# Tuning a minibinder against the Tat proofreading chaperone DmsD

The target, DmsD from Enterobacterales: MLSDPQRLAAVALSGKIVGTLFYHAPHSAENETLLAMLAGESWVAEWPYPSDALPGIASQIARGIKEGEASLRAEHQRLFIGPYALPAPPWGSVYLDKENVLFGDSMLELRQWMRGQGFAPQMNQNEPDDHFGLLLMLAAWLAEGDRPQPLDELLAWHLLPWAERYLTLFAENTSNDFYSGVGKLAKMTLSDWKKGMVLPVASKEIHF

The starting binder, 75 residues long: DDDFDDDEDSEEVLESLIRRLRREGGSSPYARALENFFDFQLRFFGVPPSPEELRRQFDRFQPVAAFILRAARRR

In silico complex, binder last:
């Protein structure tokens, strides 16, 4: 497996890219450069987790971008925003808490853990802290900060126990090539992250 | 007092790092987007408590930014 510095660099790059794609709208300023990157396929050669599946995923994402901004906006609205029920809600408490609710006990546990890691309560978002994209960006942030133990705790306790179910449901419900490909990229990425961990993934009951 | 305000030092470091991102990204809209990207994460996860930690965080972000810029230019 990758050495510890190489592992942290790989998590930082992949978590920041994939996390941003899930957390921010495709037309957002945060995604502008990433979509320019993904419209081509040159990034495949430098991706930190080589795979025979990656060129096909990259081609799929690029085709989704070529369909145009209106298609990306509509699919983002349907998958992440509403107003209708989301087919794969991107918040951990939906999967980990018995009543499939936002702001459930698992999200409060995440907040408590984050405060213990020294994160200031500067999260004044109306969105819950356990959003899939946000947790990937947090993983990247911890990796950039050279904090491999908190990184493993985040993955083992707060992300990976529900992420496989989320990404399965997400993949079943995407209707365009962009998000279908991004979902596949996320699934591969988390599989590789799991290989680098020293903590076992916590066994948690899934309720969604 | 000699316990200097870390926010002032960290703010100066942050401004320097943002200028560095602009230089490396050129005048393209891609450089602006990467500035917004780094700034969002600082606002959301908090500014590291010391200028040294902030600089180390940026130094590890910089290869990510370089990867994105190279790949976006080549498409």
């Amino acid at each position: 497996m990758l050495s510890d510095p190489q592992r942290l660099a790989a998590v930082a790059l992949s978590g920041k890219i994939v996390g941003t794609l899930f957390y921010h709208a495709p037309h957002s300023a945060e995604n502008e450069t990433l979509l320019a990157m993904l419209a081509g396929e040159s990034w495949v050669a430098e991706w930190p987790y080589p795979s025979d599946a990656l060129p096909g995923i990259a081609s799929q994402i690029a085709r989704g971008i070529k369909e145009g901004e209106a298609s990306l906006r509509a699919e983002h609205q349907r998958l992440f925003i509403g107003p209708y029920a989301l087919p794969a809600p991107p918040w951990g408490s939906v999967y980990l808490d018995k009543e499939n609710v936002l702001f459930g006990d698992s999200m409060l546990e995440l907040r408590q853990w984050m405060r213990g890691q020294g994160f200031a309560p500067q999260m004044n978002q109306n969105e819950p802290d356990d959003h899939f994209g946000l947790l990937l960006m947090l993983a990247a942030w911890l990796a950039e900060g050279d904090r491999p133990q908190p990184l493993d705790e985040l993955l083992a306790w707060h992300l990976l126990p529900w992420a496989e179910r989320y990404l399965t449901l997400f993949a079943e419900n995407t209707s365009n090539d962009f998000y279908s490909g991004v979902g596949k990229l996320a699934k591969m990425t988390l599989s590789d992250w799991k290989k680098g961990m020293v903590l076992p993934v916590a066994s948690k009951e899934i309720h969604f | 007092d000699d316990d200097f305000d870390d926010d002032e030092d960290s703010e100066e470091v942050l401004e320097s790092l943002i200028r560095r991102l602009r230089r490396e990204g050129g005048s393209s809209p891609y450089a602006r987007a990467l500035e917004n990207f780094f700034d969002f994460q600082l606002r959301f996860f908090g500014v590291p408590p010391s200028p040294e930690e902030l600089r180390r965080q940026f130094d590890r972000f910089q290869p990510v930014a370089a990867f994105i810029l190279r790949a976006a230019r080549r498409r």

The site is mostly helical. The binder's third helix lays F67 and I68 against a greasy patch around target L13, I17, M37 and W43. Its second helix brings F40 to target Y23 and H24, and F45 to target L138 and W141. Target K16, E46 and E144 supply charges. Every structure and binding outcome here is computed, not measured.

## 1. Y30Q, F67H, I68V

This variant scores far below the starting design. It cannot be placed reliably on the target. Originally, binder Y30 rests on target T33 and A36, while binder F67 and I68 share target I17 and M37. All three swaps reduce hydrophobic surface, a plausible cause, though their effects cannot be separated.

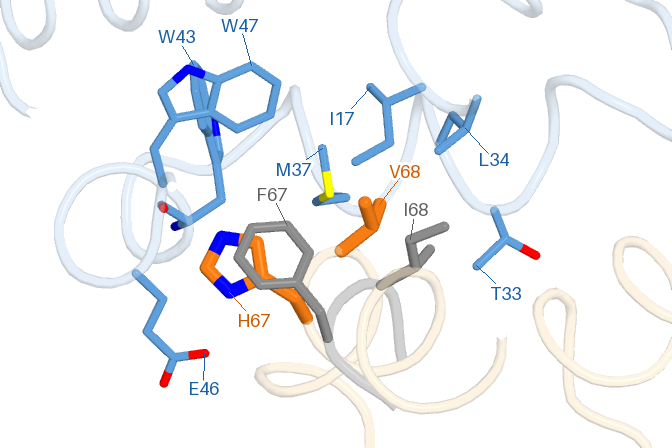
F67H and I68V laid onto the earlier pose near target I17, M37 and W43, with old side chains gray, new ones orange and target residues blue. These views use one predicted model apiece and draw its polar contacts as dashes; some don't hold up in repeat predictions, and the text doesn't count them.

## 2. Q57H

Q57H is a predicted gain and becomes the working design. Like the glutamine, the histidine touches target W141 and hydrogen-bonds to target E144. It gives up a bond to the W141 backbone but reaches target G145, as binder R56 now does. The flat ring may fit this helix end better, outweighing contacts lost by binder V64 and R74.

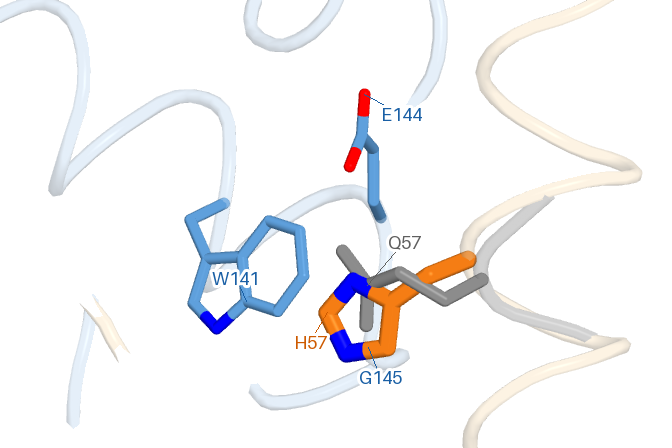
Q57H beside target W141, E144 and G145.

## 3. F44L, H57Q

The pair is predicted to be harmful and is dropped. Binder L44 keeps the phenylalanine's contact with target L134 and adds M137. However, binder Q57 no longer reaches target G145, and binder L42 and P48 leave target W141. Undoing the previous gain probably contributes, so the leucine's own effect is unclear.

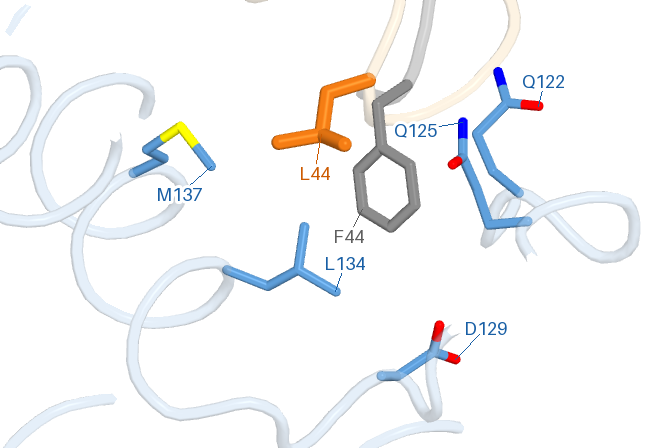
F44L near target Q122, L134 and M137.

## 4. R56Y, L69V

These swaps score below the working design. The tyrosine touches target G145 just as the arginine does, and binder position 69 has no lasting partner either way. The local contacts offer little explanation, but farther off, binder F40, F45 and P48 lose target H24, M137 and W141, respectively.

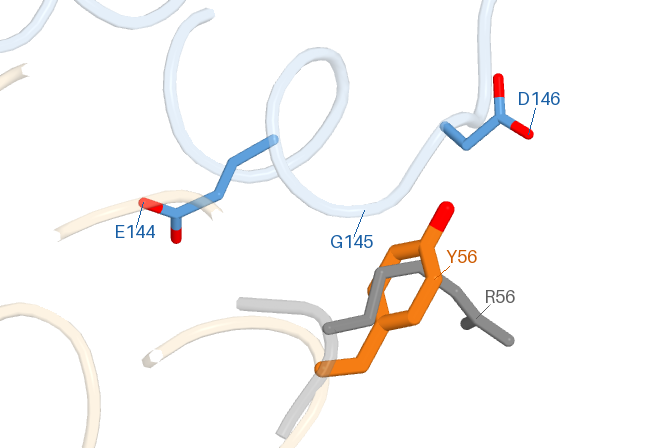
R56Y beside target E144, G145 and D146.

## 5. A33G, F37L, R70Y

The result is a large predicted loss. No dependable pose emerges. In the working design, binder A33 only grazes the target, F37 leans on target K16 and T20, and R70 pairs with target E46. Tyrosine cannot form that salt bridge, and glycine tends to loosen a helix, so there are several possible causes.

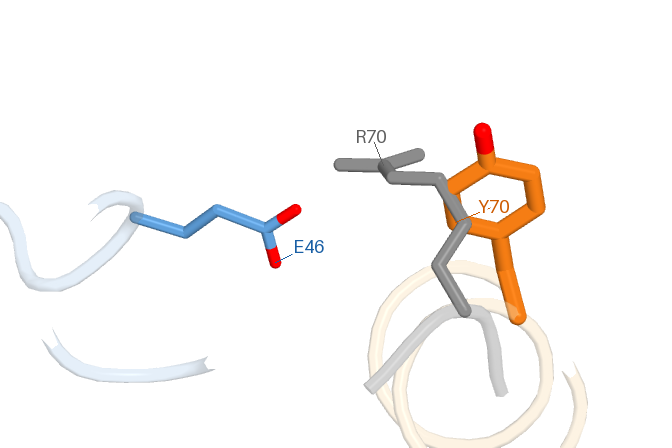
R70Y beside target E46.

## 6. E35A, R43A, R75N

This set is predicted to be harmless but no better, and is not kept. Neither binder E35 nor R43 has a steady partner to lose. Where binder R75 merely brushes the surface, asparagine hydrogen-bonds to target S42 and the backbone of target A36 and M37. Those bonds bring no net gain here, perhaps because water serves such exposed groups equally well.

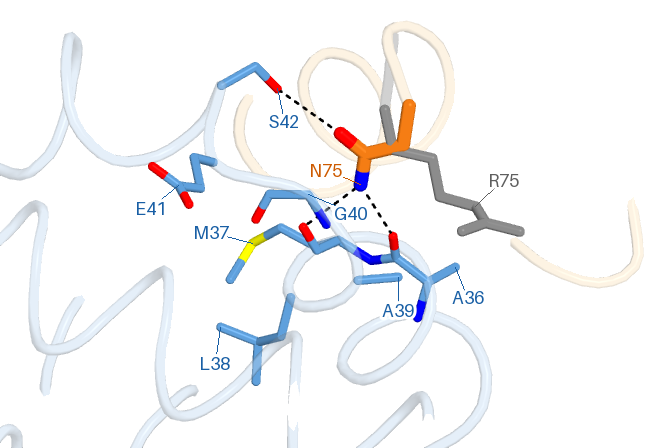
R75N beside target A36, M37, G40 and S42.

## 7. F67M, A71V, R75T

Together these are expected to hurt. Binder M67 still meets target L13, M37 and E46 but loses the ring's contacts with I17, W43 and W47. Binder V71 keeps the alanine's partners, target M37 and W43, and T75 bonds to the target A36 backbone. The less completely filled patch around binder position 67 is the likeliest cost.

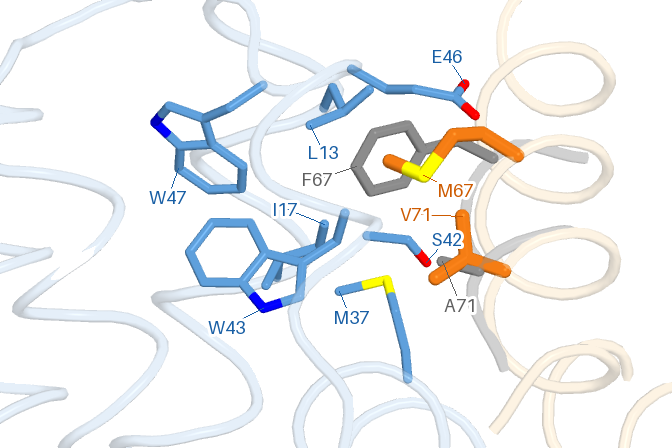
F67M and A71V among target L13, I17, M37 and W43.

## 8. Y30F, A71L, R75S

The variant scores level with the working design, which stays. Binder F30 still covers target T33 and A36, though a backbone hydrogen bond to T33 goes. Binder L71 extends beyond target M37 and W43 to S42 and E46, and S75 bonds to the target A36 backbone. The tyrosine hydroxyl thus looks dispensable, and position 71 seems to have room to spare.

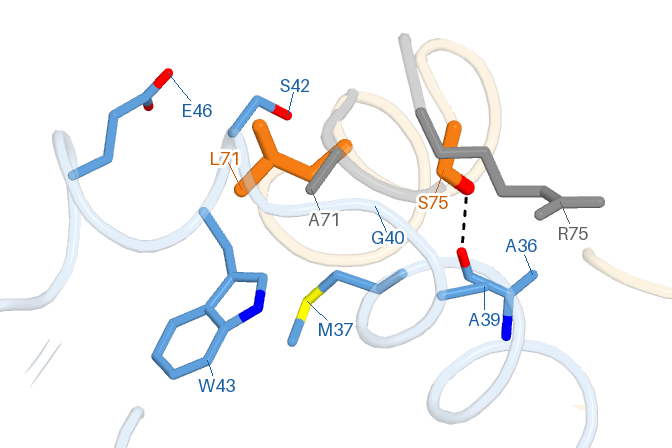
A71L and R75S near target A36, M37, S42 and W43.

## 9. F40L, H57G, L69M

This combination is predicted to diminish binding sharply. The model finds no convincing placement for it. Leucine shrinks the side chain that spans target Y23, H24 and M137, while glycine removes the one bonded to target E144. Either could matter more than binder position 69, which has no regular contact beforehand.

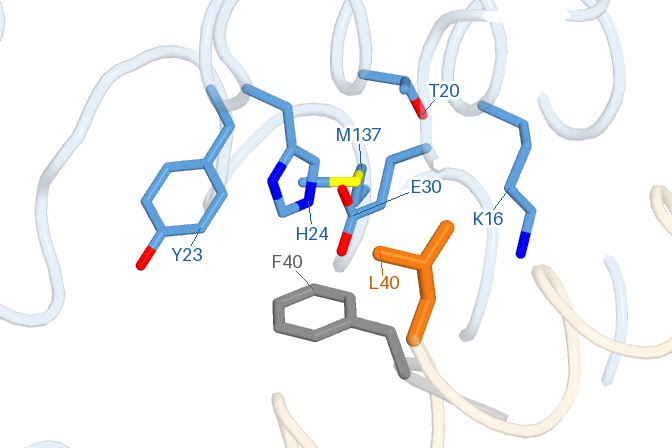
F40L near target Y23, H24 and M137.

## 10. F40L, Q41W, H57L

These three score far below the working design. The binding mode is uncertain. Tryptophan may crowd the space binder Q41 occupies against target M137 and W141, and leucine at binder position 57 cannot hydrogen-bond to target E144. This variant and the previous one both replace binder F40 and H57, so neither residue can be singled out.

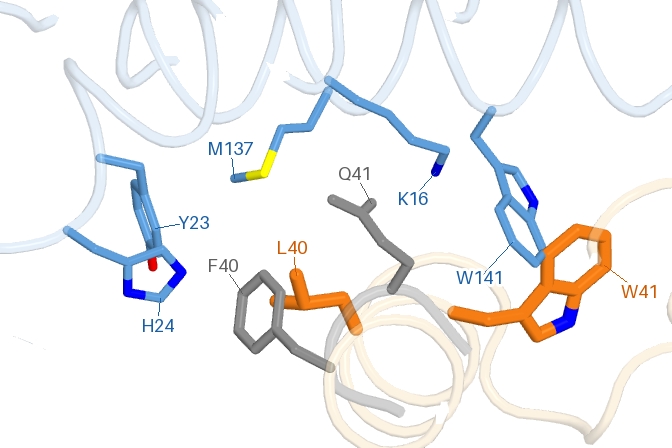
F40L and Q41W laid onto the earlier pose near target Y23, M137 and W141.

## 11. N36A, R43A

The two alanines are predicted to be neutral and are not carried forward. Binder N36 loses only a faint touch on target A29, and A43 gains an equally faint one on target Q122. Neither original side chain appears to contribute much here.

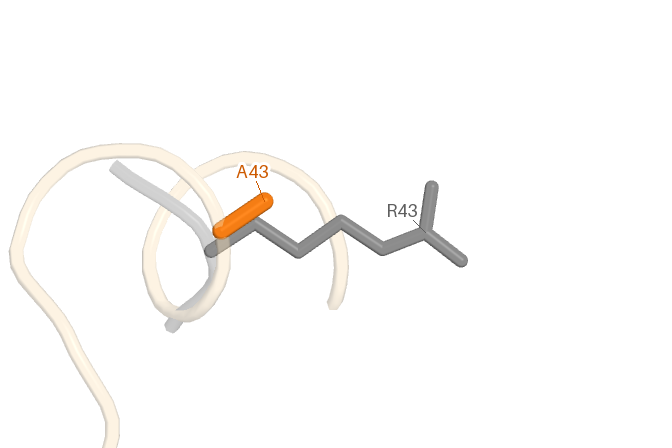
R43A, with no target residue close enough to draw.

## 12. F67Y, R70Y, R74K

This variant is expected to hurt badly. Its position on the target is unresolved. The swaps add a hydroxyl to the binder ring nestled among target L13, I17 and W43, remove the salt bridge from binder R70 to target E46, and shorten the marginal R74. Burying a polar group or losing the charge pair could each be responsible.

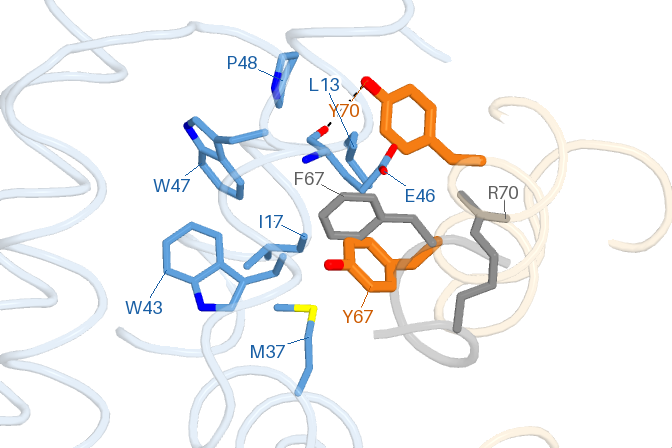
F67Y and R70Y near target I17, W43 and E46.

## 13. A33S

This single swap is a large predicted loss. The alanine lies lightly against target A29, E32 and T33, whereas the serine just skims target K16. Binder Y30 leaves target T33 and A36, binder P29 moves onto T33, and binder F37 reaches target W141. The second helix apparently shifts, which may explain so large an effect from one hydroxyl.

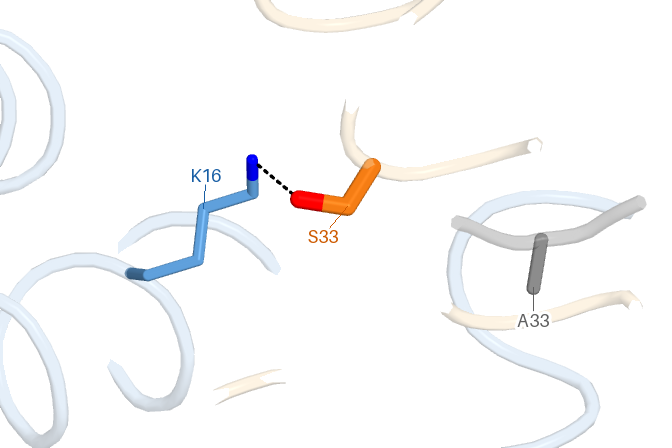
A33S near target K16, with the old binder laid onto the new pose.

## 14. F37I, Q41D, F44V

The trio is predicted to boost binding and becomes the working design. Binder I37 keeps target K16 and trades T20 for E30, while binder V44 moves from target L134 to M123. Binder D41 stays against target W141, leaves M137 and forms a salt bridge with K16, albeit near the like charge of target E144. The new charge pair is an appealing explanation, but no variant isolates it.

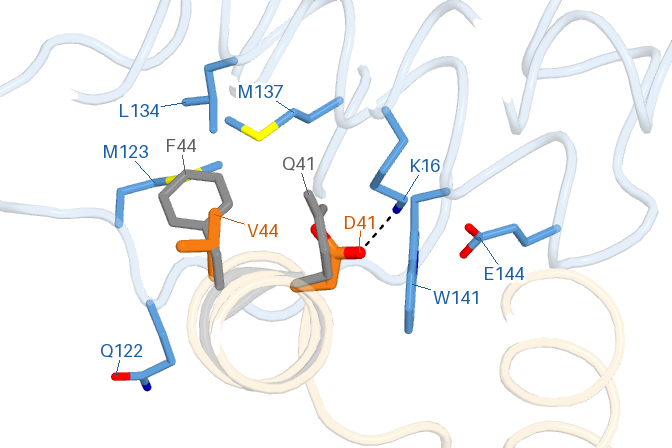
Q41D and F44V near target K16, M123, W141 and E144.

## 15. F40I, R56W, F67T

The variant scores far below the new working design. No trustworthy complex is predicted. Two extensively engaged binder rings go at once: F40, against target Y23, H24, L134 and M137, and F67, in the patch around target W43. Short, branched replacements probably fill neither space, though the tryptophan replacing binder R56 beside target G145 may also contribute.

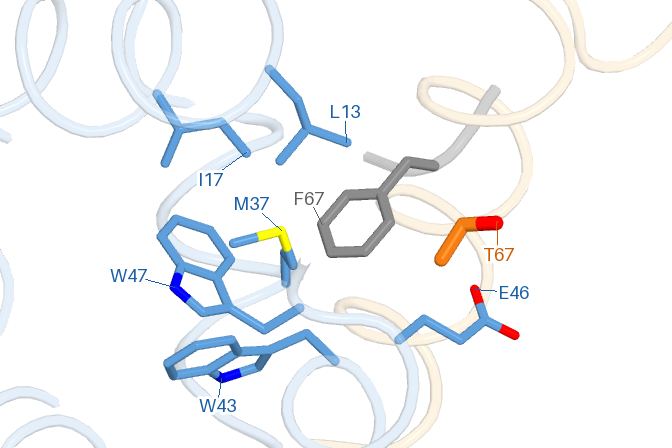
F67T laid onto the earlier pose among target L13, I17, M37 and W43.

## 16. A33S, R75N

The pair is predicted to be helpful and is kept. In place of the alanine's glancing contacts, binder S33 hydrogen-bonds to target T33 and the backbone of target A29, E30 and T33. Binder N75 bonds to the backbone of target A36 and M37, which the arginine does not.

A33S alone scores very poorly in variant 13, and R75N belongs to a neutral set in variant 6. The intervening swaps at binder positions 37, 41 and 44 may let the serine settle differently, but credit cannot be divided.

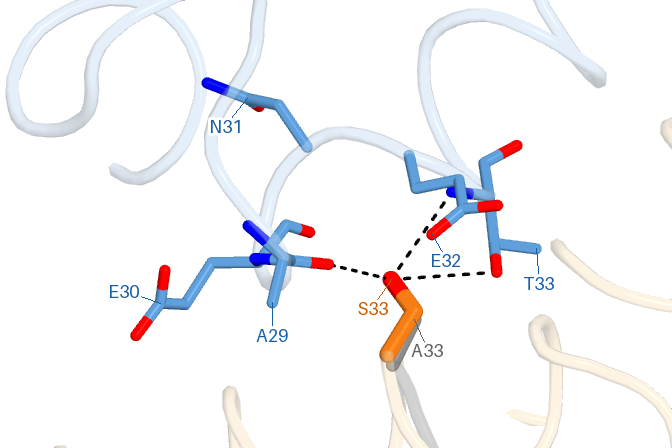
A33S beside target A29, E30 and T33.

## The final design

The best design overall carries A33S, F37I, Q41D, F44V, Q57H and R75N. It scores far above the start, with a confidently predicted interface.

Its sequence: DDDFDDDEDSEEVLESLIRRLRREGGSSPYARSLENIFDFDLRVFGVPPSPEELRRHFDRFQPVAAFILRAARRN

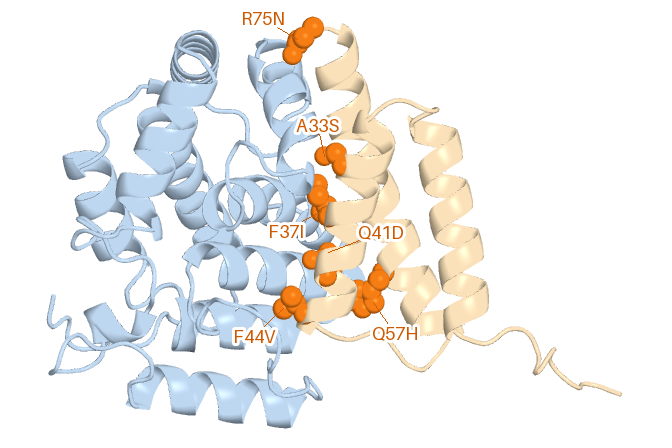
The final complex, with the target pale blue, the binder pale orange and side chains that differ from the start as orange spheres.

## What this target wants

The predictions favor a hydrophobic core, with binder F67 and I68 in the patch around target I17 and M37, and binder F40 against target Y23, H24 and M137. Every variant replacing F40 or F67 scores lower, though always alongside other swaps. Binder F45 covers target L138 and W141 but is never varied. An aromatic ring seems suitable at binder position 30.

Around that core, they favor well-placed polar groups: binder H57 by target W141 and E144, the only gain traced to a single swap, binder D41 facing target K16, and binder R70 facing target E46. Smaller hydrophobic residues at binder positions 37 and 44 suit the design with D41. Binder S33 and N75 reach the target backbone, but their predicted benefit appears only together and in that background.

The predictions argue against shrinking the core rings or making them polar, giving up the R70 charge, and assuming a swap behaves alike in every context. Changes at the peripheral binder positions 35, 36 and 43 appear to offer little.